Designing a minibinder against a bacterial DNA polymerase

This site on a bacterial DNA-directed DNA polymerase mixes oily side chains with charged and polar ones. A binder must cover the former without stranding the latter away from water.

The target sequence is: MIERCNGDIWFQRERVSHRAFFRTMLPAAEAPKDLPRAIVAAPEGERPEFYDFDIFLWSAVSHELDDRLLTELSYTIFDTETTGLQPSEGDEIIQIGATRIVNRRLLRQECFDQLVDPRRSLSPQSVAIHGITPELLVGQPYIDAVLPKFHAFCADTVLVGHNAAFDMRFLQMKEKQTGLRFEQALLDTLLLSAVLHPNQTTHRLEAIAERLGVSVFGRHTALGDAIVTGEVFLKMLPLLAEMGIKTLRQAREASQRTYHARLKY

The starting binder, a helical protein of 85 residues, is: MTLFERFDELIKKSKPELLEFLRKHKDELDPESDDVDKYEEVMREFGEEYKDENPDYQELVDFFLFWFSDSQIRLFFKELYAEID

Predicted complex (target, then binder):
């Protein structure tokens, strides 16, 4: 039986020669305990604006996998669709799409693809962009039922996204409601593109894909964009290696430097 | 302040002038287009036209050009077009 991605990870026969790899539906809570990791800063007291707690400030914390080669890691490549651009103003996730990279191969059959009922109306403008109509969301689970499954899907992987600060902000805003924190190391193909090609005027996913020879068919769904992001990321790995960026630490630190160099405040 | 909080602040400060700019160039715009490169050109032109008025406008343009995805660019403009008519 071939597994289908509908918010769950079903049993799937191992095709690649990754000897220690296994498929799992285990929630992250199987870890010894749910101890919160210290984030860079506590949520109290005002700080200068550029020290606010962006995803890349959080990912600046040393990670257990920092000394591992990028080519040896397992990745969850993900993307979200939302009702709008402003999570602080009540915009919500309506779709989560994700796929897996193991041993430098994108495993399209290992995916997460789940619509989410946002419990609010959708603007015509939003629907025109993502194509997810209110009718498609009827009967879909709420975010509090979806996030535990997505969190389990992400277990033991490094997260990869494009403009991931946007997506991670939506997830962070659900921490109180769900009790879930996404503590995985995170790489952002937007920032990696700026590391590789600092003089390019755009680092939008479609533009990067064109520069790297990646097909962009299947765009405009969360899963489709996650797949393109994964293919772009795989093309970046040898380019990063030529710059001396071969470990997770090196990629995180290069991304952090690029992020800070582009802040204006 | 987070990246998104700064973006929201920049939008609120710049939106009246951005809408005025779009109204002035309405005959050159295609509100049904999905051409992201064209929308980026519009933002660059906005920044250039208003560069001497408030540095926040150019900061908005720079954030838009670097941080926004294809979908975010399209949504941003669709929302603006709904307001100019």
């Amino acid at each position: 039986m071939i597994e289908r991605c509908n918010g769950d990870i079903w049993f799937q026969r191992e095709r690649v020669s990754h000897r220690a790899f296994f498929r799992t539906m285990l929630p992250a809570a199987e870890a010894p305990k749910d101890l919160p990791r210290a984030i860079v800063a506590a949520p109290e007291g005002e700080r200068p604006e550029f020290y606010d707690f962006d995803i890349f400030l959080w990912s600046a914390v040393s990670h257990e996998l920092d000394d591992r080669l990028l080519t040896e890691l397992s990745y969850t490549i993900f993307d979200t669709e939302t009702t709008g651009l402003q999570p602080s103003e009540g915009d919500e996730i309506i779709q989560i799409g994700a796929t897996r990279i193991v041993n430098r191969r994108l495993l399209r059959q290992e995916c997460f693809d789940q619509l989410v009922d946002p419990r609010r109306s959708l603007s015509p403008q939003s629907v025109a962009i993502h194509g997810i109509t209110p009718e498609l969301l009827v009967g879909q689970p709420y975010i509090d039922a979806v996030l535990p499954k997505f969190h389990a899907f992400c277990a033991d992987t490094v997260l990869v996204g494009h403009n991931a600060a946007f997506d991670m902000r939506f997830l962070q805003m659900k921490e109180k409601q769900t009790g879930l924190r996404f503590e995985q190391a995170l790489l952002d193909t937007l920032l990696l593109s700026a590391v590789l090609h600092p003089n390019q005027t755009t680092h939008r996913l479609e533009a990067i894909a064109e520069r790297l020879g990646v097909s962009v068919f299947g765009r405009h769904t969360a899963l489709g964009d996650a797949i393109v992001t994964g293919e772009v990321f795989l093309k970046m790995l040898p380019l990063l290696a030529e710059m001396g960026i071969k470990t997770l630490r090196q990629a995180r630190e290069a991304s952090q430097r690029t992020y800070h160099a582009r802040l204006k405040y | 302040m987070t990246l998104f909080e700064r973006f929201d602040e920049l939008i609120k400060k710049s939106k009246p002038e951005l809408l005025e700019f779009l109204r002035k160039h309405k005959d050159e715009l295609d509100p049904e287009s999905d051409d992201v490169d064209k929308y980026e050109e519009v933002m660059r032109e906005f920044g250039e036209e208003y560069k001497d008025e408030n540095p926040d406008y150019q900061e908005l343009v720079d954030f838009f050009l670097f941080w926004f995805s294809d979908s975010q660019i399209r949504l941003f403009f669709k929302e603006l077009y709904a307001e100019i008519d």

All structures and binding effects described here come from a predictive model, and none has been measured. Each mutant is made from and compared with the parent, the best design so far.

The first mutant is L3V, in helix 1, where the leucine only grazes target D54 and Y265. The calculation rates it about level with the parent, which stays. The binder shifts, bringing V3 against target Y259 and binder F68 against target L85, with no evident net benefit.

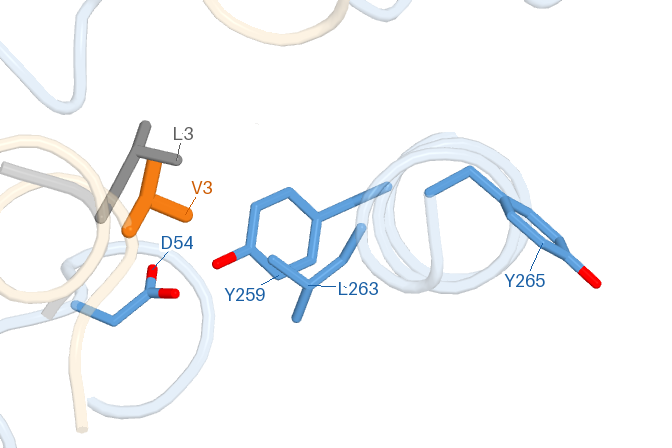
L3V near target D54, Y259 and Y265, with the old side chain gray, the new one orange and target residues blue. The close-ups each come from a single predicted structure, whose polar contacts are dashed; the description keeps to bonds found in a majority of the models.

F4W/Q58D changes a helix 1 ring lying against target A165, F166 and R169, and a helix 3 glutamine with no lasting contact. By the model, this mutant is more likely to bind, and it becomes the parent. W4 keeps A165 and F166, while in the shifted pose binder E5 forms a salt bridge with R169. The larger ring may fill this patch better, though neither substitution is tested alone.

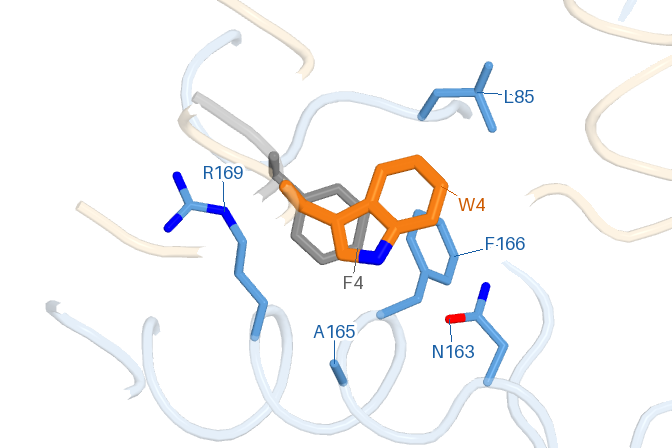
F4W beside target A165, F166 and R169.

In R6E/E40V, the helix 1 arginine has no steady partner, while the helix 2 glutamate pairs with target R204. The calculation disfavors the mutant. E6 finds no partner either, V40 only brushes R204, and binder D8 replaces E5 at target R169. Losing the charge pair with R204 is a plausible cost.

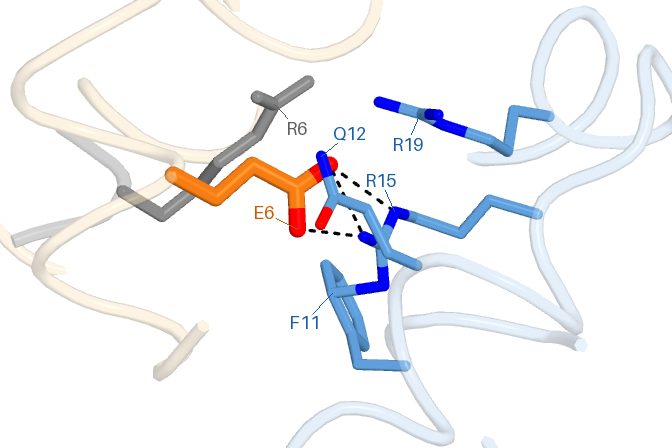
R6E near target R15 and R19, with the parent laid onto the new pose.

E5D shortens the helix 1 acid that leans on and pairs with target R169. It is favored by the calculation and carried forward. D5 keeps the salt bridge, and binder T2, D8 and D62 settle against target R169, Q86 and K264, respectively. A shorter tether may let the surfaces fit more closely.

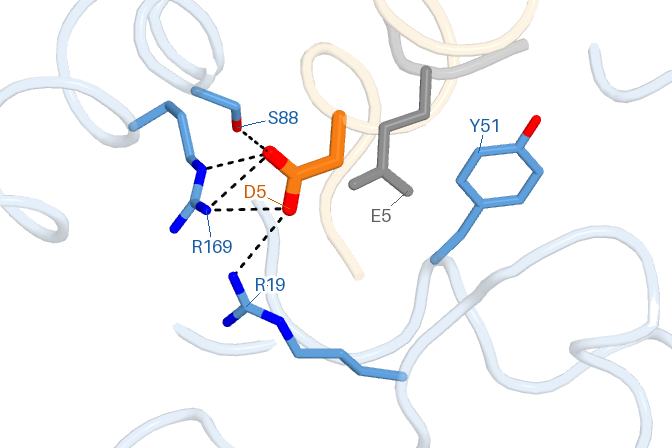
E5D with target S88 and R169.

T2E/K38E alters a loop threonine resting on target R169 and a helix 2 lysine without a steady contact. The model finds binding less likely. E2 only skims target Y51, F53, A165 and R169. Among other rearrangements, binder D37 loses its salt bridge to target R204, and binder F66 leaves target L191. Either substitution could be responsible.

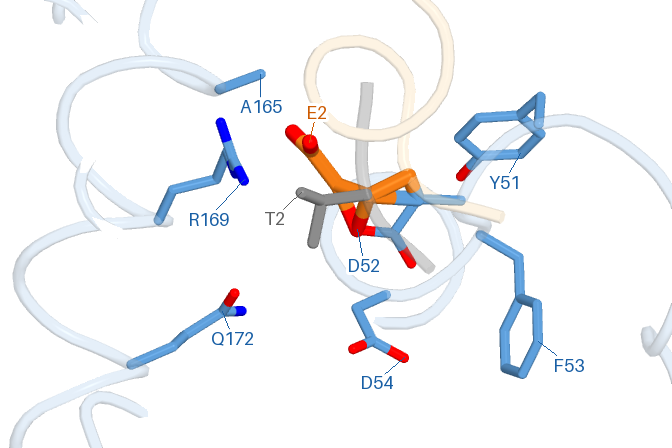
T2E near target Y51, F53, A165 and R169.

Q72L replaces a helix 4 glutamine that touches target L85 and hydrogen-bonds to target N163. The calculation strongly disfavors it. Leucine contacts target L85 and F166 but cannot make the hydrogen bond, and binder L75 slips off L85. This spot probably needs a polar tip despite its oily surroundings.

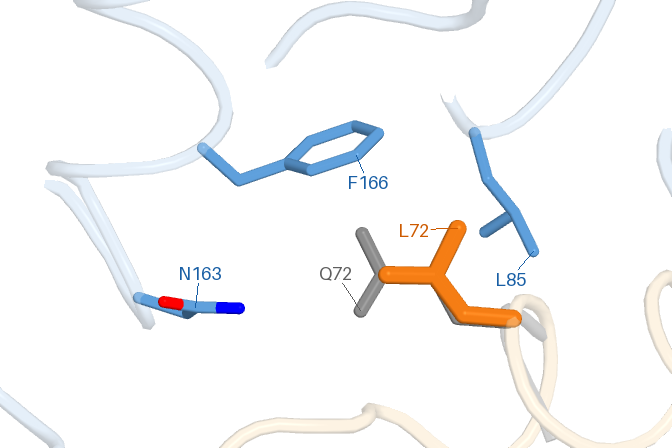
Q72L among target L85, N163 and F166.

R6P/D8P acts on helix 1, where R6 now touches target Y51 and D8 hydrogen-bonds to target Q86 and S88. Binding is far less likely, by the model. The prolines make only glancing contact, and the shifted binder loses its bonds to target K264 and N163. Proline lacks a backbone amide hydrogen, so the helix probably suffers as well.

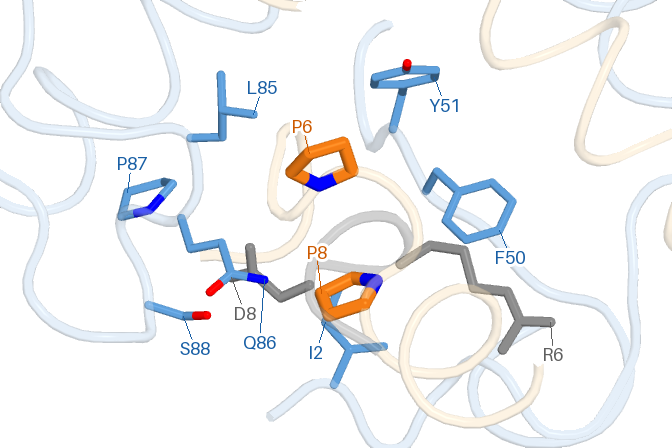
R6P/D8P near target F50, Y51, Q86 and S88.

I73D puts an acid in helix 4, where isoleucine lies against target R204. This mutant is heavily disfavored by the calculation. D73 forms a salt bridge with R204, but the pose moves and binder D37 loses its own. With binder acids already around that arginine, another may merely compete while giving up nonpolar contact.

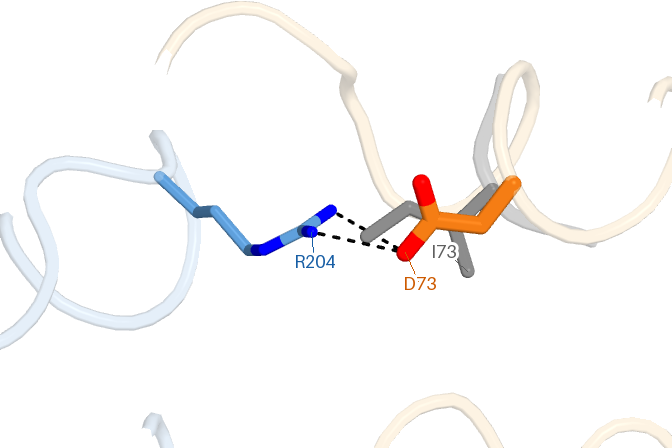
I73D beside target R204.

T2E/D58Q revisits the threonine on target R169 and restores glutamine where D58 grazes target K264. The model makes this pair more likely to bind, so it becomes the parent. E2 lies along R169, Q58 has no steady contact, binder L3 gains target A165, and binder D62 releases K264. Since T2E also appears in a disfavored mutant, its own contribution remains uncertain.

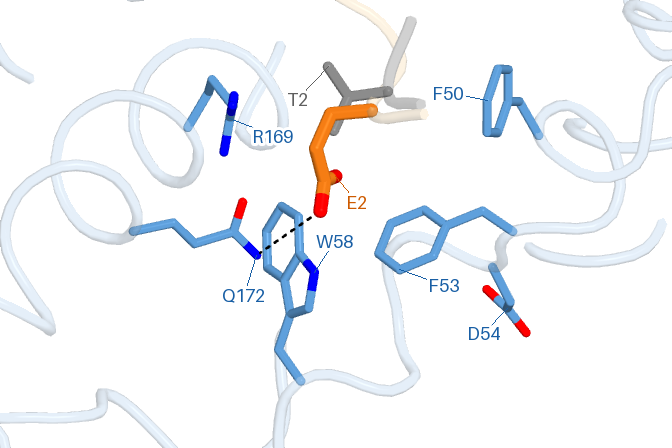
T2E with target F53, R169 and Q172.

R6K/I73N changes an arginine with no stable contact in this parent and an isoleucine that now just brushes target R204. The calculation prefers the parent. Neither new residue holds the target, although binder V36 and D70 move against R204. The contacts do not explain the result.

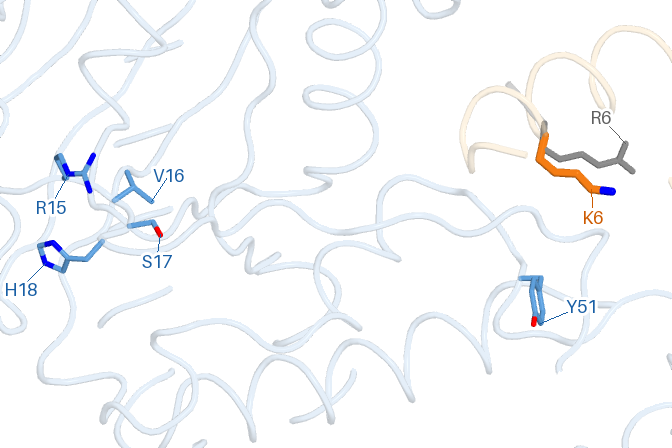
R6K near target R15, H18 and Y51.

W67F trims a helix 3 ring that covers target L190, L191 and Y259, with a backbone hydrogen bond to target N163. By the model, the mutant is less likely to bind. F67 keeps that bond and Y259, and reaches target L263, but lets go of L190 and L191. Tryptophan's breadth seems better suited to this hydrophobic surface.

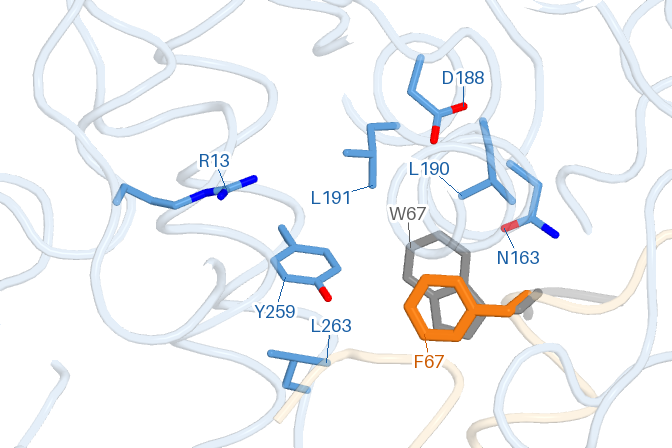
W67F among target L190, L191, Y259 and L263.

W4L exchanges the ring on target A165 and F166 for a branched side chain. Binding becomes much less likely in the model. L4 touches target P87, F166 and R169, while binder E2 and L3 lose target R169 and A165, respectively. A large aromatic here may set the position of the whole start of helix 1.

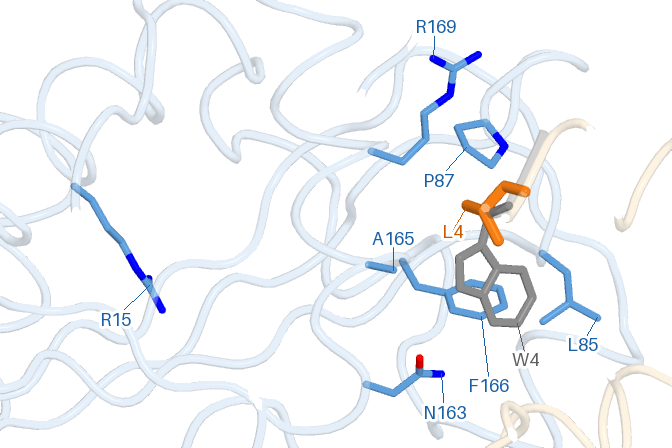
W4L beside target P87, A165, F166 and R169.

L3V/Y81F alters a leucine now touching target A165 and Y259, and a helix 4 tyrosine with no regular partner. The calculation sees little difference, and the parent stays. V3 contacts target Y259 and L263 and makes a backbone hydrogen bond to Y259, while F81 stays unengaged. Position 3 again appears to tolerate valine.

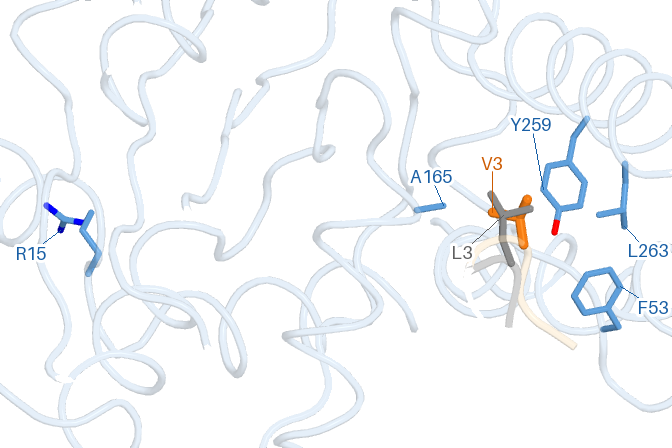
L3V near target A165, Y259 and L263.

D8K/E79S reverses the charge of the residue bonded to target Q86 and S88, and shortens a helix 4 glutamate resting on target Q125. It is strongly disfavored by the calculation. The model cannot place the binder reliably, so new contacts are unknown. Lysine might seem a match for nearby target E89, but the aspartate's hydrogen bonds or the glutamate's contact may matter more.

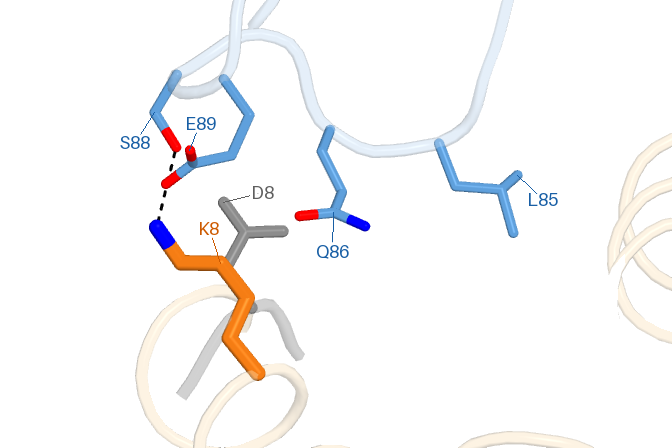
D8K with target Q86, S88 and E89.

W67Y/F68E changes the tryptophan on target L190, L191 and Y259, and the adjacent loop phenylalanine on target L85. The model rates this mutant far less likely to bind. No trustworthy arrangement emerges. Shrinking one ring and putting a charge beside a leucine probably sacrifices hydrophobic burial, though the effects cannot be separated.

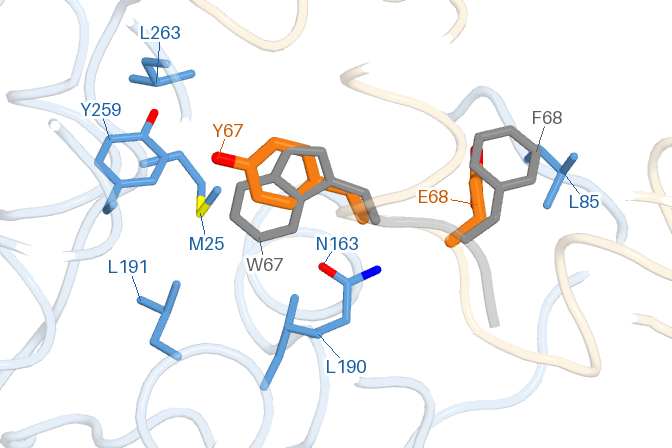
W67Y/F68E near target L85, L190, L191 and Y259.

F7D replaces a helix 1 ring that rests against target Q86. The calculation disfavors it by a wide margin and leaves the binder's position uncertain. Aspartate offers little nonpolar surface and is a poor helix former, so both the interface and the binder's fold may suffer.

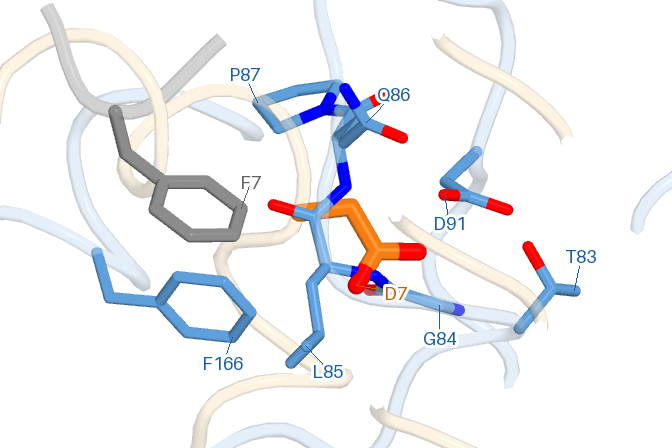
F7D laid onto the parent's pose, near target L85, Q86 and P87.

The best design is the parent established by T2E/D58Q. It differs from the start by T2E/F4W/E5D, has a confidently predicted interface, and is far more likely to bind, by the model.

Its sequence is: MELWDRFDELIKKSKPELLEFLRKHKDELDPESDDVDKYEEVMREFGEEYKDENPDYQELVDFFLFWFSDSQIRLFFKELYAEID

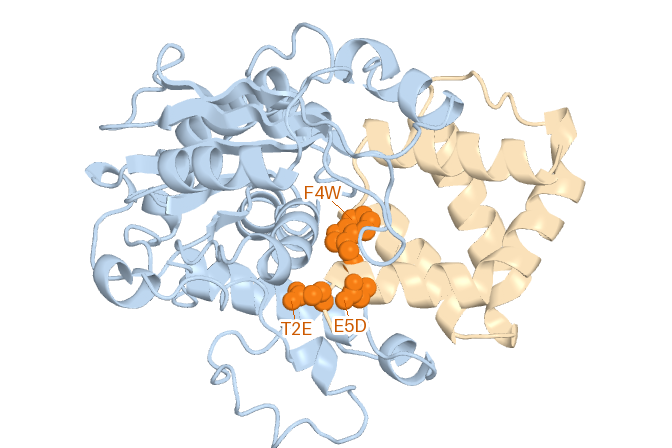
The final complex, with the target pale blue, the binder pale orange and the side chains of T2E/F4W/E5D as orange spheres.

The predictions favor broad aromatic side chains on this target's hydrophobic patches: binder W4 on target A165 and F166, and binder F66 and W67 over target L190 and L191. Binder F68, L75 and F76 gather around target L85, binder F7 rests on target Q86, and helix 4 extends along target Q125 and I129. Binder position 3 accepts leucine or valine.

Around these anchors, the predictions favor well-placed polar groups: a short acid at binder position 5 for target R169, binder D8 for target Q86 and S88, and binder D37, E40 and D70 for target R204. Glutamine is preferred to leucine at binder position 72, although its hydrogen bond to target N163 is absent from the final model. In the binder, the calculations argue against smaller side chains at positions 4 and 67 and aspartate at 7 or 73, even where it adds a salt bridge. Paired substitutions also cast doubt on prolines in helix 1, a charge at 68, and removing the acids at 8 and 40.